# Side-chain swaps in a nanobody against Globin-2

The target was the Globin-2 B chain from Anadara inaequivalvis.

Target sequence: SKVAELANAVVSNADQKDLLRMSWGVLSVDMEGTGLMLMANLFKTSPSAKGKFARLGDVSAGKDNSKLRGHSITLMYALQNFVDALDDVERLKCVVEKFAVNHINRQISADEFGEIVGPLRQTLKARMGNYFDEDTVSAWASLVAVVQASL

Starting nanobody, numbered sequentially along the chain: EVQLLESGGGEVQPGGSLRLSCAASGFTLGDYPISWYRQAPGKQREWVSYIALIDFTSYAESVKGRFTISRDNAKNTLYLQMSSLRAEDTAVYYCAKARRPSSFRRSADYFDVWGQGTLVTVKP

Predicted starting complex, target first:
């Protein structure tokens, strides 16, 4: 399948996996703060996404919006699960497909989910500074593509 | 001047252990990915391990579980603890500094400063 093909490509690329694991180590020092930053960056670039989160109240309030905080940390734990599965193609498929079911139920399309790559680039730049590399963004985009194929 | 100097090589019996050191000068070792490579007689140089930002470590499959890379930032020194050594581990071992802080790659093309190497011989 397309999901299996893309997941296998990620699992078999040693440099890409190192980029994912190292960058995740940096991002996950502050799970909630990084998650809020990622969501804020997403709302700046995607009116569609911002609109779908309007029921959480004032999403521009950041850490002062407890529903947004909850969503942001849940997203970060999902990303943690993807990173933890990088050596096991069947596990990666499983965690991605479970995550994708939740997004299908909320009518989030593959193209809409793909909009996260730009905000993720900005978050990576902010957290990594001199250690930022565009190949790290490409590695994350490859993981996002596995999710997109499941949607 | 940016320099790396390896030491700690020697002869060892199969199953034995050695600890290699790589002393860095002219730069802060903790600011860059630093790799160990090795080259056996008649073979191409191969990547062994690197340590990078936030002590992220990565290993070649052939040494995983037997070798441990580490560093002491106060001494500006990189280490490779080798255990369960095998005849195929016989090689000259080099440490190398990545060209940029963001170079999290295994290919030697990303490394610009190399030590002279230290010989490890695992007896047959």

Each effect rests on a model's rating of a predicted interface, so structures and outcomes alike were computed, not measured.

## Leucine 53 to methionine

Leu53, in the binder's CDR2 loop, lay against target Met22, Val26 and Tyr131. For the methionine variant, predicted affinity stayed level, and the starting design remained the current lead.

Met53 touched the same three residues, suggesting that one flexible hydrophobic side chain could stand in for another. Elsewhere, binder Arg106 gained a salt bridge to target Asp15, while binder Ile54 left target Val26.

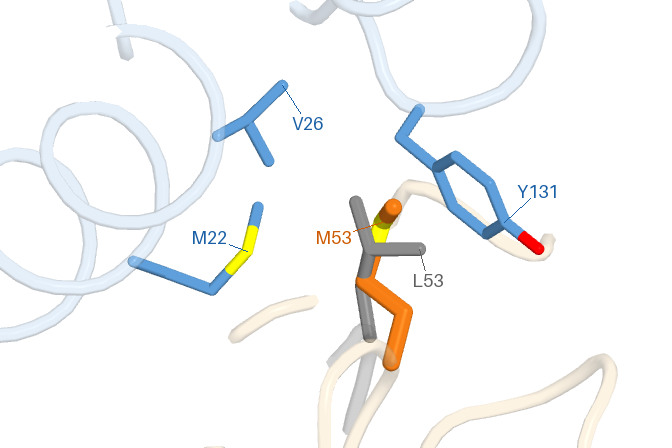
Leucine 53 to methionine, with the old side chain gray, the new one orange, and target Met22, Val26 and Tyr131 blue. Throughout, dashed lines are the polar contacts of just the one model drawn; the text counts only contacts that most of the models share.

## Arginine 105 to lysine

Arg105, in the binder's CDR3 loop, formed salt bridges with target Asp133 and Asp135. Lysine made for an essentially unchanged binder in the prediction and was not kept.

Lys105 bridged only to Asp135 and also touched target Asp15. Retaining a positive charge beside this acidic patch was probably enough.

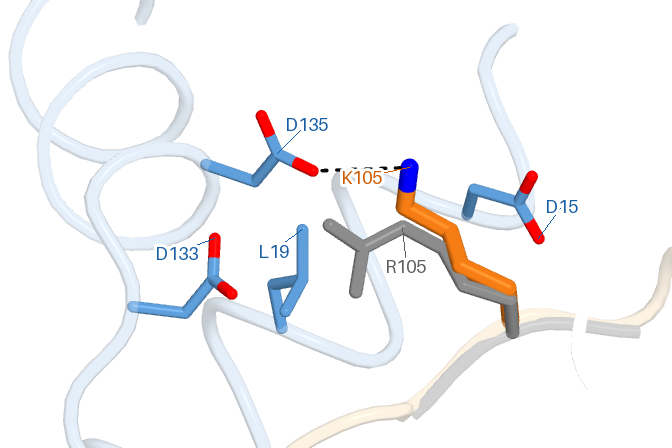
Arginine 105 to lysine, with target Asp15, Leu19, Asp133 and Asp135.

## Isoleucine 54 to glycine

Ile54 in CDR2 covered Gly25 and Val26 on a target helix. Versus the current lead, the glycine variant was predicted to bind worse.

Gly54 held no steady contact, and neighbouring Leu53 lost target Val26. Removing the side chain likely cost hydrophobic burial, and glycine may also have loosened the loop.

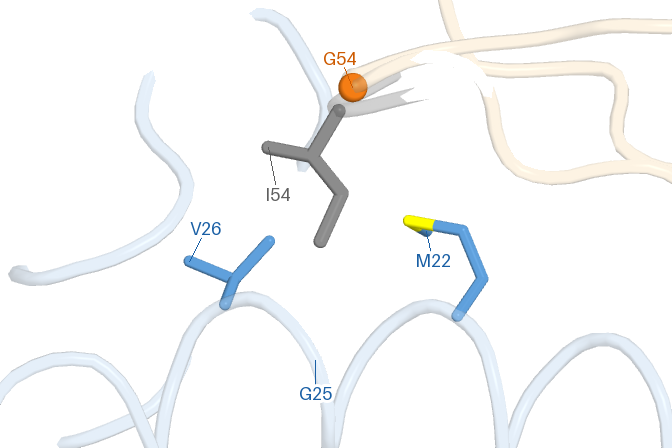
Isoleucine 54 to glycine, with target Met22, Gly25 and Val26.

## Phenylalanine 104 to tryptophan

Phe104 in CDR3 rested on target Leu19, Met22 and Tyr131. With tryptophan, computed affinity fell relative to the current lead.

Trp104 kept those partners and added target Met128, but binder Ile54 lost target Val26. The larger ring may have fitted poorly despite reaching further.

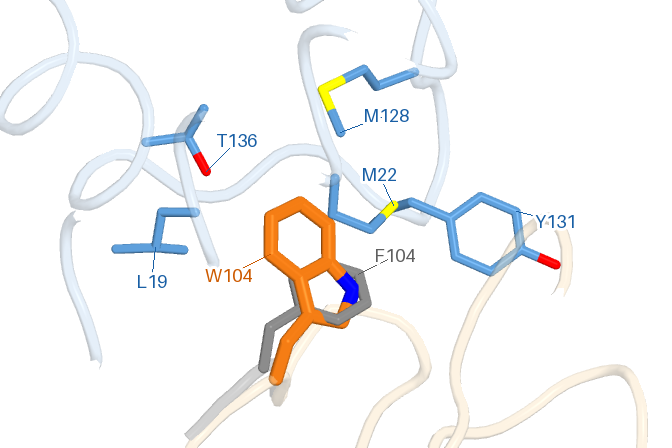
Phenylalanine 104 to tryptophan, with target Leu19, Met22, Met128 and Tyr131.

## Leucine 53 to valine, serine 102 to arginine, arginine 105 to histidine

Binder Leu53 and Ser102 met target Tyr131 from CDR2 and CDR3 respectively, while Arg105 paired with target Asp133 and Asp135. The three swaps made for a far worse predicted binder.

The variant could not be placed reliably on the target. Shorter reach at 53, crowding at 102 or loss of charge at 105 could each have contributed.

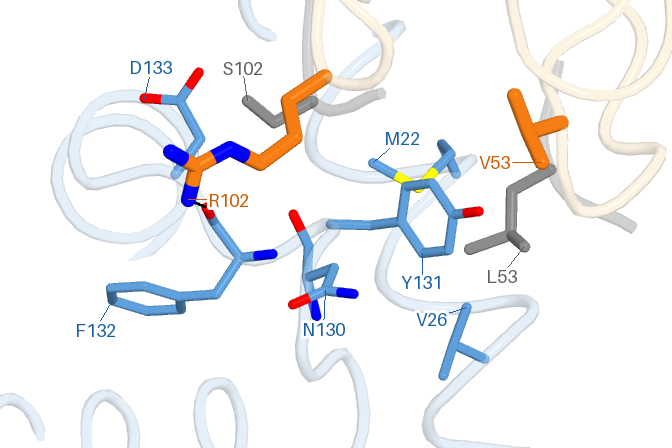
Serine 102 to arginine and leucine 53 to valine, with target Met22, Val26, Tyr131 and Asp133.

## Leucine 53 to proline, arginine 105 to histidine, arginine 106 to tyrosine

Alongside the hydrophobic contacts of Leu53 and the salt bridges of Arg105, binder Arg106 in CDR3 supplied a salt bridge to target Asp18 and a backbone hydrogen bond to target Asp15. Versus the current lead, this variant was expected to bind far worse.

No dependable binding geometry emerged. Losing two positive charges opposite an acidic surface was a plausible cause, although proline might also have distorted CDR2.

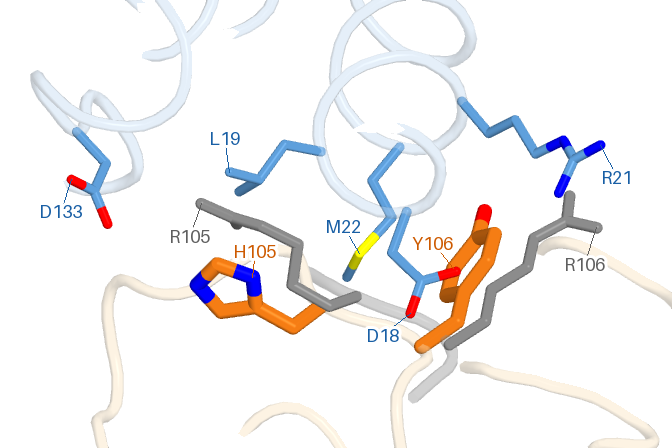
Arginine 105 to histidine and arginine 106 to tyrosine, with the old binder laid onto the new pose near target Asp18, Arg21, Met22 and Asp133.

## Tyrosine 50 to lysine

Tyr50 in CDR2 leaned on target Asp18 and hydrogen-bonded to it. For the lysine variant, predicted affinity dropped below that of the current lead.

Lys50 formed a salt bridge with Asp18, but binder Ile54 lost both its contacts and binder Arg105 lost target Asp133. The new ion pair apparently could not replace an aromatic ring that helped seat the binder.

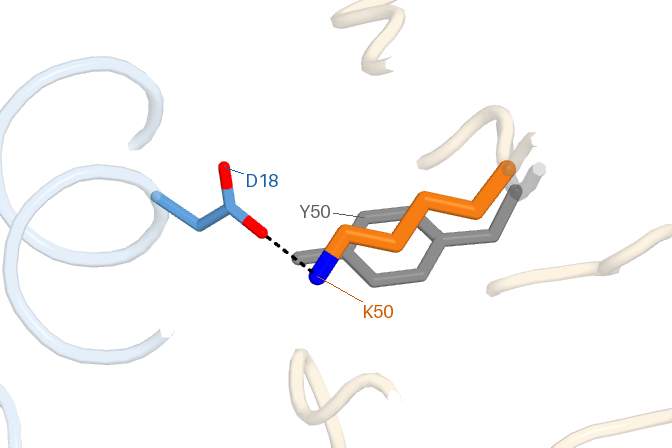
Tyrosine 50 to lysine, with target Asp18.

## Leucine 53 to phenylalanine, isoleucine 54 to arginine, serine 102 to glycine

Binder Leu53 and Ile54 together covered target Met22, Gly25, Val26 and Tyr131, and binder Ser102 also touched that tyrosine. These swaps made for a better predicted binder, and all three passed into the current lead.

Phe53 lay on target Val26 and Tyr131, whereas Arg54 and Gly102 only grazed the target. New salt bridges joined binder Arg100 to target Asp133 and binder Arg106 to target Asp15, while binder Phe104 left Tyr131. Aromatic packing or a shift in CDR3 may have helped, but no single swap could be credited.

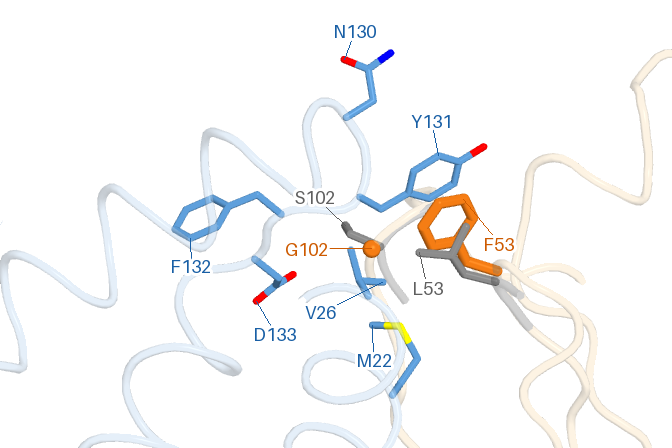
Leucine 53 to phenylalanine and serine 102 to glycine, with target Met22, Val26, Tyr131 and Asp133.

## Arginine 106 to leucine

Binder Arg106 now touched target Ala14 and bridged to both Asp15 and Asp18. Versus the current lead, the leucine variant bound worse in the model.

Leu106 retained only the backbone hydrogen bond to Asp15. Binder Asp31 gained a hydrogen bond to target Tyr131, and binder Phe53 reached target Met22 and Met128, but the lost charge pairing probably outweighed these additions.

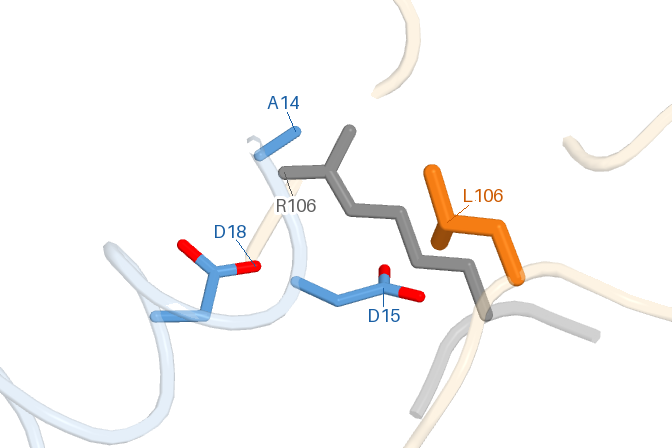
Arginine 106 to leucine, with target Ala14, Asp15 and Asp18.

## Glycine 102 to serine

Binder Gly102 lightly brushed Asn130, Tyr131 and Asp133 in a target loop. With serine restored, computed affinity held level, and the current lead kept glycine.

Ser102 touched Tyr131 and hydrogen-bonded to Asp133, while binder Arg106 lost its salt bridge to target Asp15. These changes may have cancelled, and glycine appeared unnecessary for the earlier gain.

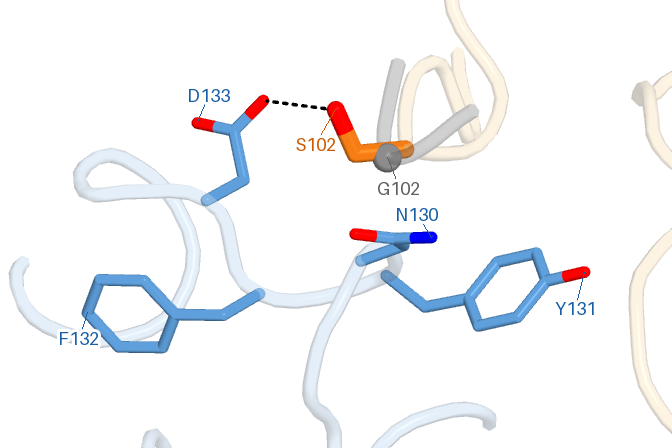
Glycine 102 to serine, with target Asn130, Tyr131, Phe132 and Asp133.

## Arginine 106 to phenylalanine

This swap put an aromatic ring in place of the binder arginine that paired with target Asp15 and Asp18. It made for a far worse predicted binder than the current lead.

The modelled placement was too uncertain to assign contacts. Together with the leucine variant, the result suggested that hydrophobic bulk could not substitute for positive charge here.

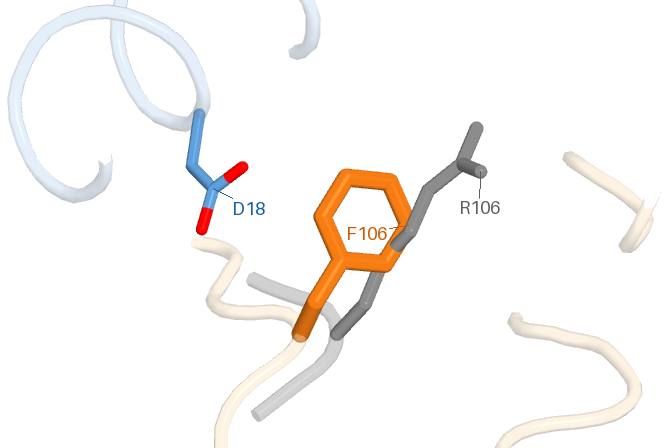
Arginine 106 to phenylalanine, with the old binder laid onto the new pose near target Asp18.

## Serine 103 to threonine

Ser103 in CDR3 made only glancing contact with target Asp133. Versus the current lead, the threonine variant was predicted to bind about equally well and was not carried forward.

Thr103 hydrogen-bonded to Asp133, but binder Arg100 lost its salt bridge to the same residue. One polar interaction seemed to have been traded for another.

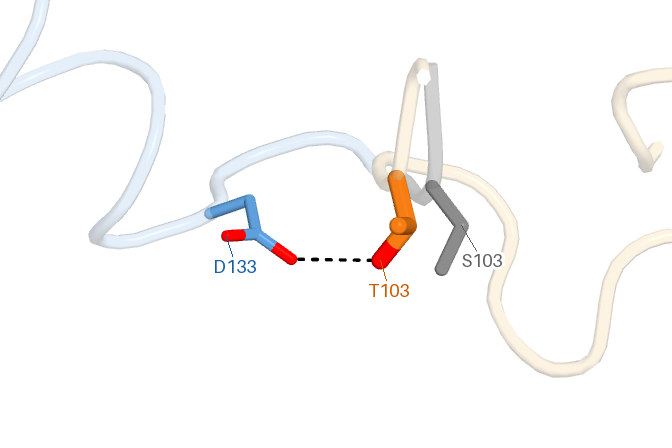
Serine 103 to threonine, with target Asp133.

## Proline 101 to arginine

Pro101 in CDR3 sat against target Tyr131. For the arginine variant, predicted affinity rose, and it became the current lead.

Arg101 kept that contact without forming a salt bridge. Binder Asp31 gained a hydrogen bond to Tyr131, and binder Phe53 and Ser103 settled against target Met22 and Asp133 respectively. Releasing proline's backbone constraint may have improved the fit, and extra positive charge may have suited the acidic surroundings.

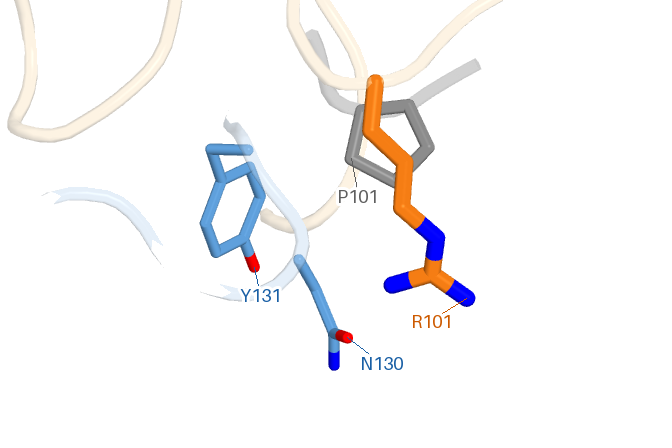
Proline 101 to arginine, with target Asn130 and Tyr131.

## Phenylalanine 104 to leucine

In the current lead, binder Phe104 touched target Asp18, Leu19 and Met22. Leucine made for a better binder in the prediction and was kept.

Leu104 had the same partners, while binder Phe53 lost target Met22 and binder Arg105 lost target Asp15, so the contacts did not explain the gain. Given the earlier tryptophan result, a smaller hydrophobic side chain may have sat more comfortably against this helix.

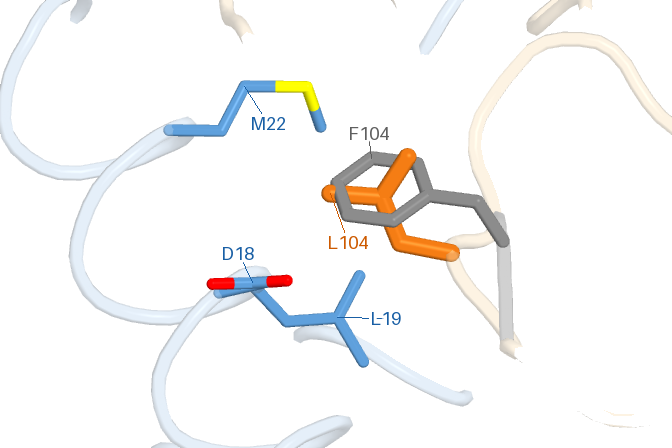
Phenylalanine 104 to leucine, with target Asp18, Leu19 and Met22.

## The resulting design and the target's preferences

The best design carried Phe53, Arg54, Arg101, Gly102 and Leu104. It was predicted to bind far better than the starting nanobody, with a confidently modelled interface.

Final sequence: EVQLLESGGGEVQPGGSLRLSCAASGFTLGDYPISWYRQAPGKQREWVSYIAFRDFTSYAESVKGRFTISRDNAKNTLYLQMSSLRAEDTAVYYCAKARRRGSLRRSADYFDVWGQGTLVTVKP

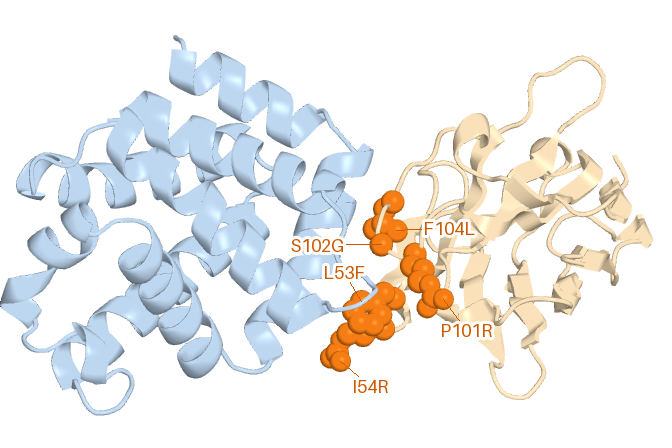
The whole final complex, with the target pale blue, the binder pale orange, and side chains that differ from the start as orange spheres.

The predictions favored a binder that covered a hydrophobic patch and engaged two acidic sites. At the first acidic site, target Asp18 took hydrogen bonds from binder Tyr50 and Ser58 and a salt bridge from binder Arg106. At the second, target Asp133 and Asp135 paired with binder Arg100, and Asp135 also with binder Arg105, where lysine was tolerated.

On the hydrophobic patch, the predictions favored leucine over aromatic rings at binder position 104, against target Leu19 and Met22. Binder Phe56 also covered Met22, while binder Phe53, adopted together with Arg54 and never tested alone, met target Val26, Met128 and Tyr131. Beside that tyrosine, arginine was preferred to proline at binder position 101, and positions 102 and 103 accepted alternative small residues.

The swaps to avoid, by these predictions, were hydrophobic residues at binder position 106, lysine at 50, glycine at 54 and tryptophan at 104.